Student: What surface does this nanobody cover on its target, the chloroplast peptide methionine sulfoxide reductase B1 of Arabidopsis thaliana?

The target sequence is: EAEKNEFASLSENEWKKRLTPEQYYITRQKGTERAFTGEYWNSKTPGVYNCVCCDTPLFDSSTKFDSGTGWPSYYQPIGNNVKTKLDLSIIFMPRQEVVCAVCNAHLGHVFDDGPRPTGKRYCLNSAALKLNALEKTRD

The starting nanobody is: QLQLVESGGGLVQAGGSMRLSCAASGTFSIVYMGWHRQAPGKQRELVAKIVRGETSYDDSVKGRFTISRDNTKNTVYLQMNSLKVEDTAVYYCAAVAEDSGGEYYWGQGTQVTVSS

Tutor: It covers strands and loops that mix aromatic side chains with arginines. Every structure and every effect of a swap here is computed rather than measured. Numbering runs sequentially along each chain, without an antibody scheme.

Student: The first trial is Glu103Phe in the binder's CDR3 loop, where the glutamate rests against target Met93 and Phe111. Is predicted binding impaired?

Tutor: No, it's preserved. The ring keeps both contacts and adds target Arg95, so the charge seems dispensable.

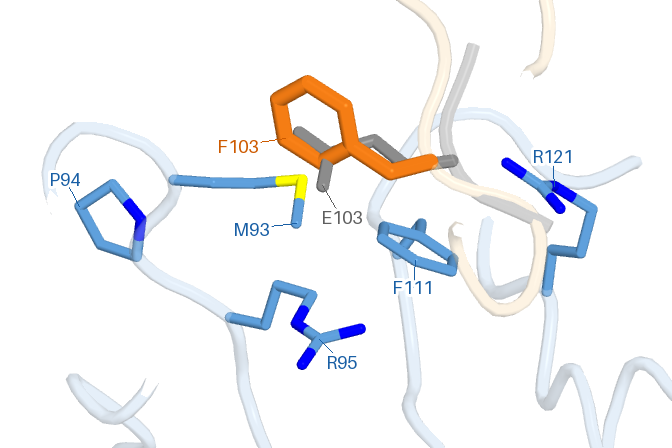
Glu103Phe is shown with the old side chain gray, the new orange, and target Met93, Arg95 and Phe111 blue. Each close-up shows one of several predicted models, with close polar atoms joined by dashes; the text counts only contacts that most of the models share.

Student: Would I regret ordering Glu103Ala at that same spot?

Tutor: Not really; predicted binding is unchanged. Alanine touches only target Phe111, suggesting little bulk is needed. The starting sequence remains our working design.

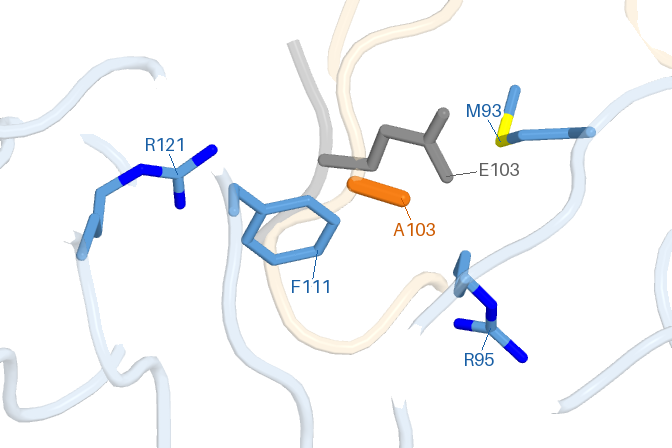
Glu103Ala is shown with target Met93 and Phe111.

Student: In Ser56Asp + Ala97Asp + Glu103Ala + Tyr104Arg, Ser56 has no steady contact, Ala97 grazes target Trp71, and Tyr104 touches target Thr69 and hydrogen-bonds to Ser67's backbone. Is this variant a poorer binder?

Tutor: Yes, it's predicted to be poorer. Arg104 forms a salt bridge with target Asp113 but sits near the like-charged Arg121, while binder Glu98 loses target Arg34. No single swap can be blamed.

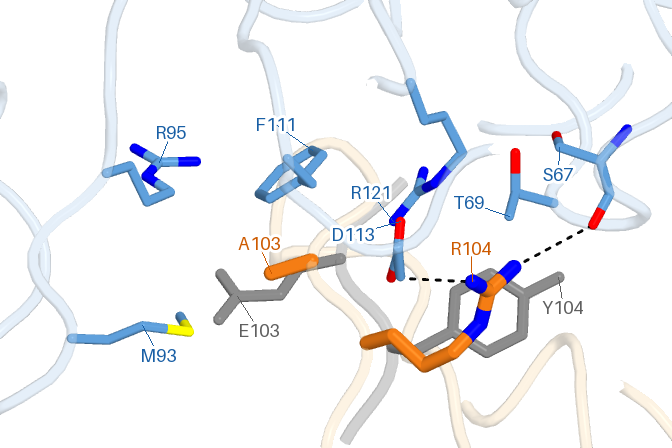
Tyr104Arg + Glu103Ala is shown with target Phe111, Asp113 and Arg121.

Student: What happens to binding with Ile30Leu + Gly101Pro + Glu103Pro + Tyr104Arg? Ile30 in CDR1 has no steady partner, and Gly101 brushes target Thr32, Trp71, Phe111 and Cys123.

Tutor: It's predicted to fall sharply, with no reliable placement on the target. Two prolines may distort CDR3.

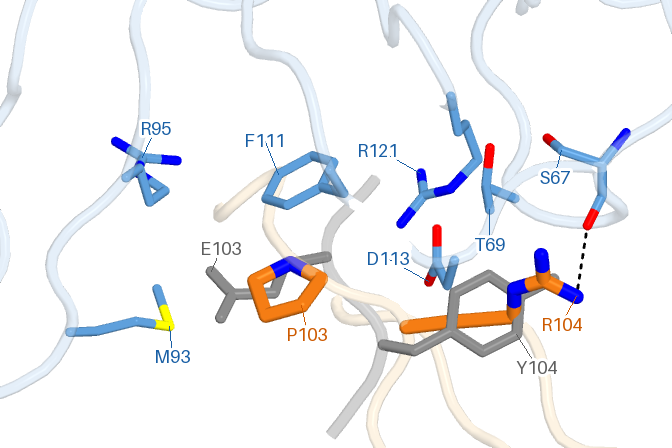
Tyr104Arg + Glu103Pro is shown with target Thr69, Phe111 and Arg121.

Student: Gly101Ile + Gly102Val also replaces Gly102, whose backbone hydrogen-bonds to target Arg121. Is binding impaired?

Tutor: Yes, severely in the prediction, and the pose is uncertain. Branched side chains may crowd this turn or resist a shape that glycine allows.

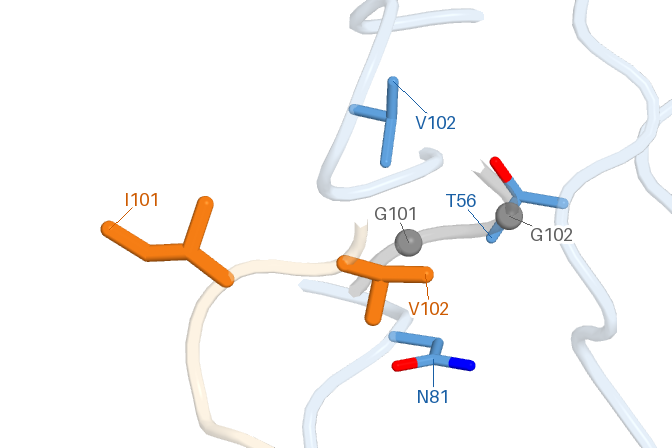
Gly101Ile + Gly102Val is shown with target Thr56, Asn81 and Val102, the old binder overlaid on the new pose.

Student: Would I regret ordering Val96Leu + Asp99His? Val96 lies against target Thr69 and Trp71, and Asp99 skims target Thr32.

Tutor: Not really; computed binding is about the same. Leu96 keeps only Thr69, while His99 touches and hydrogen-bonds to target Arg34. Gains and losses may cancel.

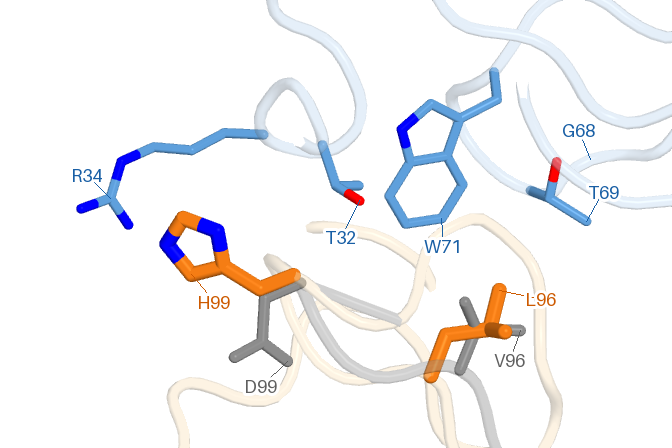
Val96Leu + Asp99His is shown with target Arg34, Thr69 and Trp71.

Student: Is Tyr104Arg alone, replacing the ring beside target Ser67 and Thr69, a poorer binder?

Tutor: No, it's modelled as equivalent. Its salt bridge to target Asp113 may be offset by repulsion from Arg121. The earlier loss with Asp56 and Asp97 therefore probably involves those swaps, or the combination.

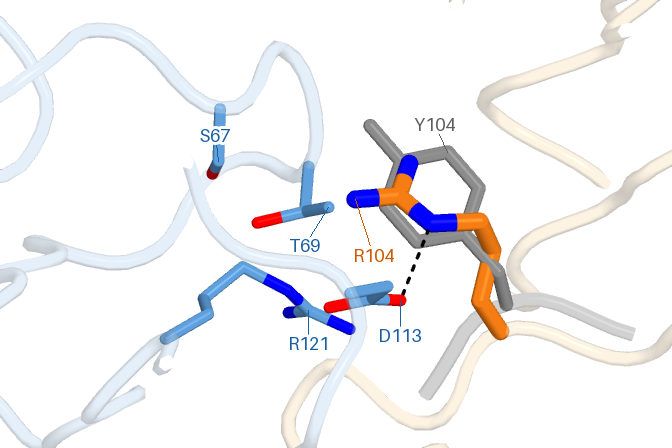
Tyr104Arg is shown with target Asp113 and Arg121.

Student: What happens with Ser100Gly + Tyr104Phe? Ser100's backbone hydrogen-bonds to target Arg95, and Tyr104 bonds to target Ser67.

Tutor: Predicted binding goes up, making this the working design. Both bonds disappear: Gly100 grazes target Trp71 and Arg95, and Phe104 lies against target Thr69 and Arg121. A plain ring may suit arginine's flat face, though either swap could contribute.

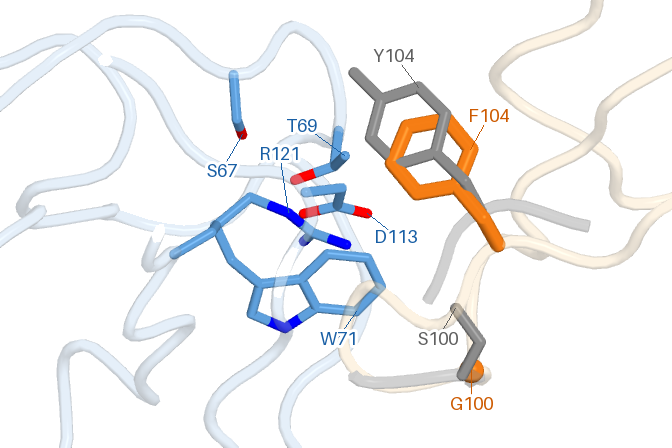
Ser100Gly + Tyr104Phe is shown with target Thr69, Trp71 and Arg121.

Student: Is binding impaired by Gly101Asp, at the glycine brushing target Thr32 and Trp71?

Tutor: No, it's predicted to be slightly enhanced, and the swap is kept. Asp101 hydrogen-bonds to target Thr32, touches His109 and forms a salt bridge with Arg95, which binder Glu103 now pairs with too. Complementary charge probably helps.

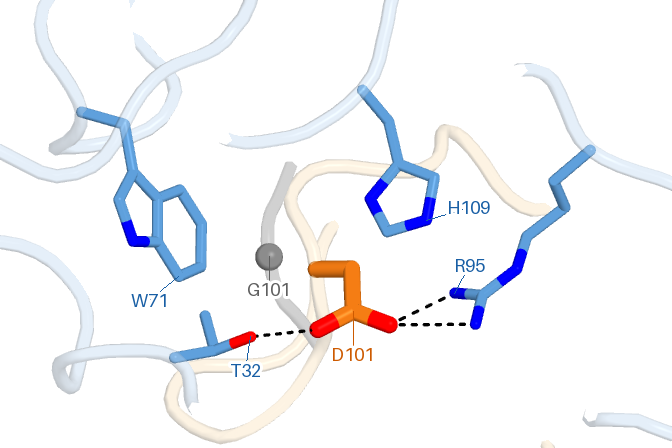
Gly101Asp is shown with target Thr32, Arg95 and His109.

Student: Would I regret ordering Ala97Asp + Asp99Thr + Glu103Gln + Phe104Tyr? Ala97 grazes target Trp71, Asp99 now lacks a steady partner, Glu103 meets target Arg95 and Phe111, and Phe104 meets target Thr69, Asp113 and Arg121.

Tutor: Probably; predicted binding gets worse. Thr99 reaches target Arg34 and Tyr104 regains its hydrogen bond, but Gln103 loses the salt bridge. Asp97 again accompanies a loss, so charge beside Trp71 may be costly.

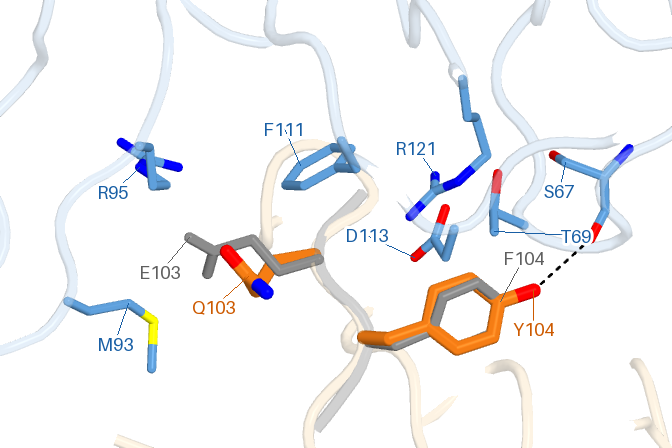
Phe104Tyr + Glu103Gln is shown with target Ser67, Arg95 and Arg121.

Student: Arg52Gln changes a CDR2 residue leaning on target Phe36. Is that a poorer binder than the working design?

Tutor: No, an equivalent one by prediction, so it isn't kept. Glutamine leans on the same ring, a contact that apparently needs no charge.

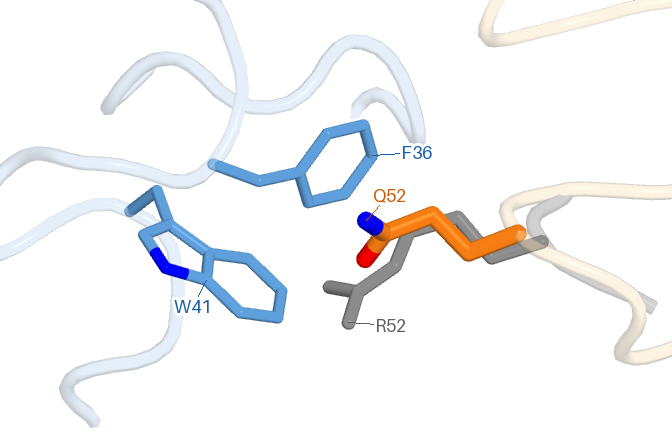
Arg52Gln is shown with target Phe36 and Trp41.

Student: What happens with Gly100Ser + Asp101Met + Glu103Ala + Phe104Tyr? Gly100 skims target Thr32 and Trp71, both acids pair with target Arg95, and Phe104 sits as before.

Tutor: Predicted binding drops steeply. Met101 still touches Arg95, but both salt bridges vanish, and Tyr104 keeps only target Thr69. Leaving Arg95 without an acid is one plausible cause.

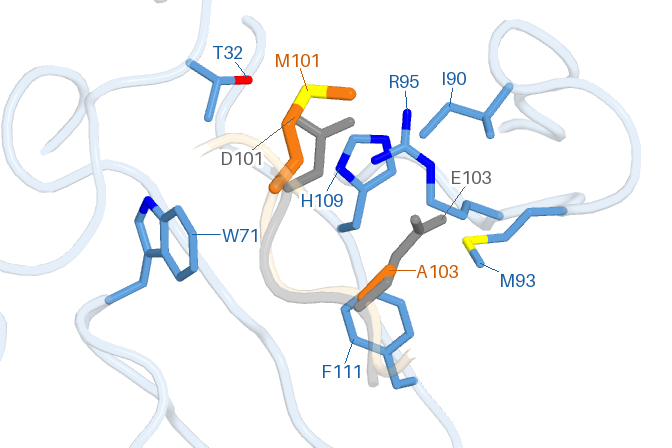
Asp101Met + Glu103Ala is shown with target Arg95, His109 and Phe111.

Student: Is binding impaired by Val31Met + Tyr32Arg + Glu98Lys + Phe104Glu? In CDR1, Val31 touches target Phe36 and Tyr32 touches target Gly68. Glu98 pairs with target Arg34 and bonds backbone to backbone with Ala35.

Tutor: Yes, it's predicted to be badly impaired, and no trustworthy pose emerges. Lysine might repel Arg34, and losing the ring at binder position 104 might add to the cost.

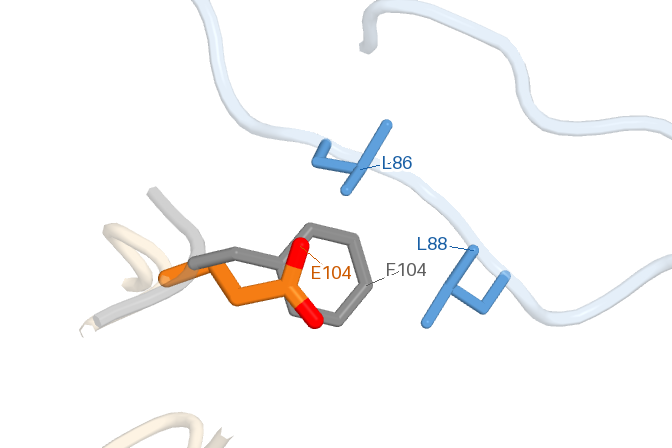
Phe104Glu is shown with target Leu86 and Leu88, the old binder overlaid on the new pose.

Student: Would I regret ordering Gly100Ser alone, where glycine skims target Thr32 and Trp71?

Tutor: Not really; expected binding is unchanged, and glycine stays. Serine skims the same residues. This suggests that Phe104 supplies the gain in Ser100Gly + Tyr104Phe.

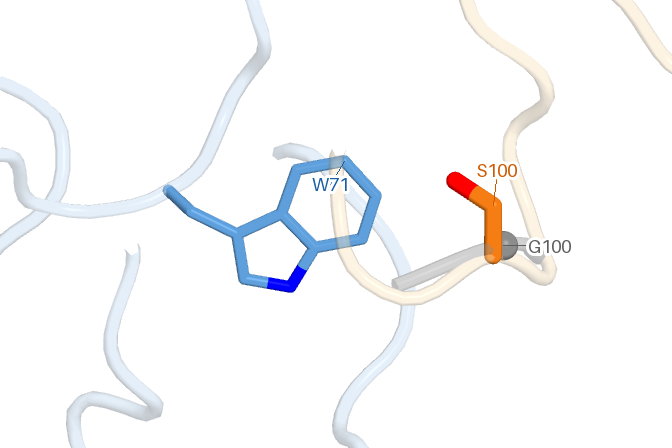
Gly100Ser is shown with target Trp71.

Student: Is Thr55Ala + Ala97Pro + Asp99Val + Glu103Ala a poorer binder? Thr55 in CDR2 and Asp99 lack steady contacts, Ala97 grazes target Trp71, and Glu103 meets target Arg95 and Phe111.

Tutor: No, it's predicted to be better, and becomes the working design. Val99 settles against target Arg34, Ala103 keeps Phe111, Pro97 still grazes Trp71, and Ala55 stays clear. Valine's packing or proline's stiffening of the loop could help, but neither is tested alone.

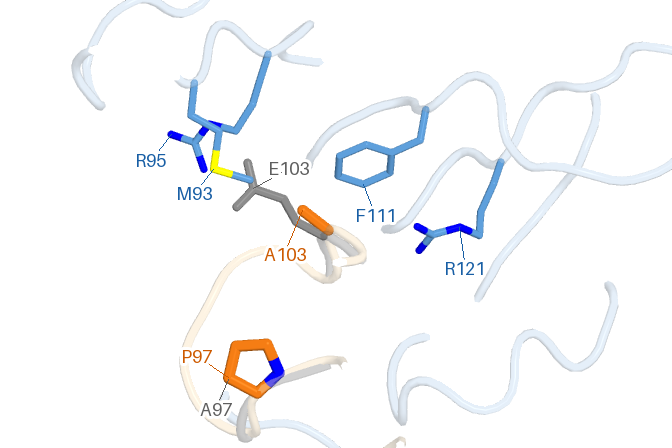
Glu103Ala + Ala97Pro is shown with target Met93, Arg95 and Phe111.

Student: What happens with Val99Thr + Asp101Met? Val99 touches target Arg34, and Asp101 engages target Arg95 and His109.

Tutor: Computed binding goes far down. Thr99 hardly reaches Arg34, and Met101 moves to target Thr32, Trp71, Cys123, Leu124 and Asn125. That packing apparently cannot replace the salt bridge, although threonine may share the blame.

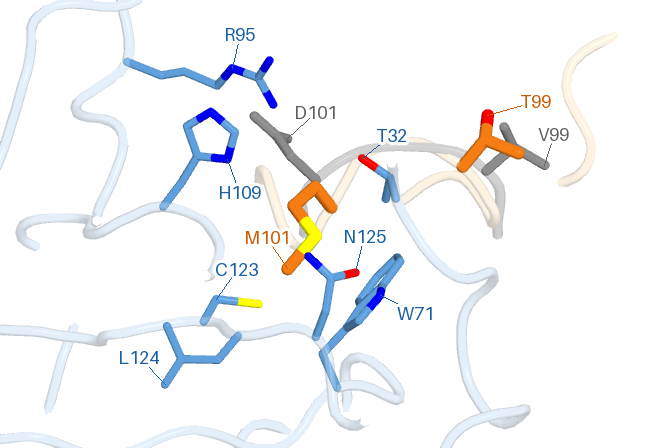
Asp101Met + Val99Thr is shown with target Trp71, Arg95 and Cys123.

Student: Is binding impaired by Phe104His + Tyr105Leu? Phe104 rests on target Thr69, Asp113 and Arg121, and Tyr105 on target Met93.

Tutor: Yes, the predicted loss is large. His104 hydrogen-bonds to Asp113 and Arg121, and Leu105 keeps Met93. Polar bonds may be a poor trade for phenylalanine's packing, or Tyr105's ring may matter.

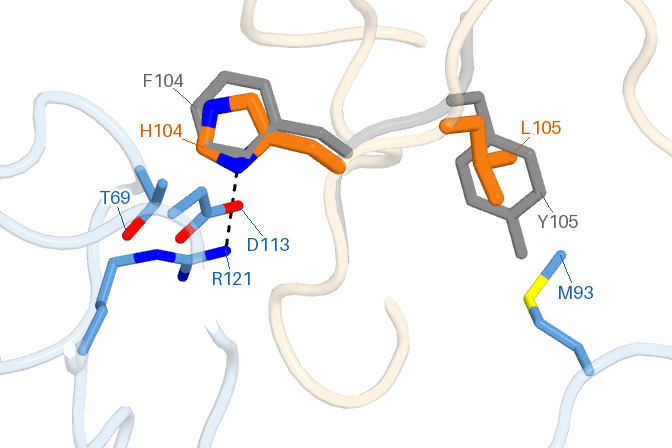
Phe104His + Tyr105Leu is shown with target Met93, Asp113 and Arg121.

Student: Would I regret ordering Ala55Pro + Gly100Ser? Ala55 has no steady contact, and Gly100 brushes target Thr32, Glu33 and Trp71.

Tutor: Not really; predicted binding is about the same, so the working design stands. Neither position changes its contacts, and both seem peripheral.

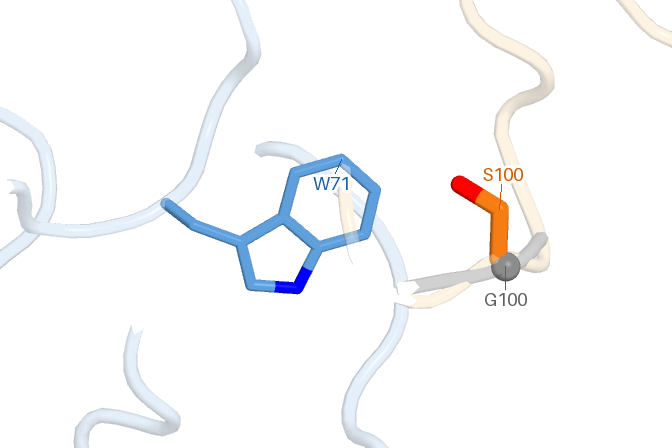
Gly100Ser is shown beside target Trp71.

Student: Which design comes out best overall?

Tutor: The one carrying Thr55Ala + Ala97Pro + Asp99Val + Ser100Gly + Gly101Asp + Glu103Ala + Tyr104Phe. It is predicted to bind far better than the start, with a confidently modelled interface.

Its sequence is: QLQLVESGGGLVQAGGSMRLSCAASGTFSIVYMGWHRQAPGKQRELVAKIVRGEASYDDSVKGRFTISRDNTKNTVYLQMNSLKVEDTAVYYCAAVPEVGDGAFYWGQGTQVTVSS

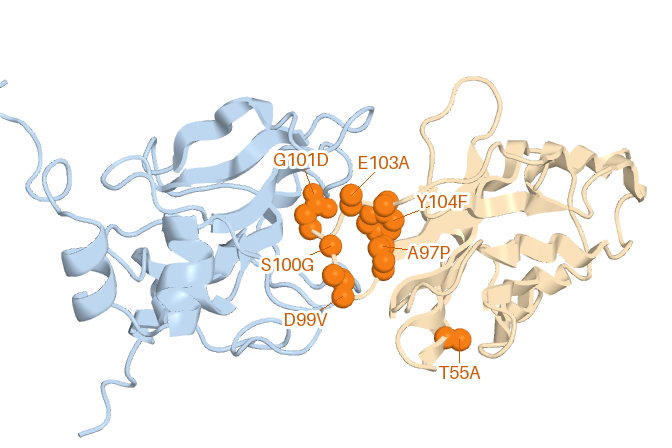
The whole complex is shown with the target pale blue, the binder pale orange, and side chains that differ from the start as orange spheres.

Student: So what does this target want from a binder?

Tutor: The predictions favor an interface led by CDR3, with aspartate at 101 facing target Arg95 and phenylalanine at 104 against target Thr69, Asp113 and Arg121. Binder Glu98 and Gly102 supply backbone hydrogen bonds, and Tyr105 covers target Met93. Binder Val31, Tyr32, Val51 and Arg52 cover the patch around target Phe36 and Gly68. Pro97 and Val99 are favored as part of a group. There is latitude elsewhere in the binder: glycine or serine at 100, arginine or glutamine at 52, and glutamate, alanine or phenylalanine at 103.

The warnings all come from combined swaps, so they are less certain. The predictions favor avoiding aspartate at 97, methionine at 101, paired prolines or branched residues within 101 to 103, and histidine or glutamate at 104.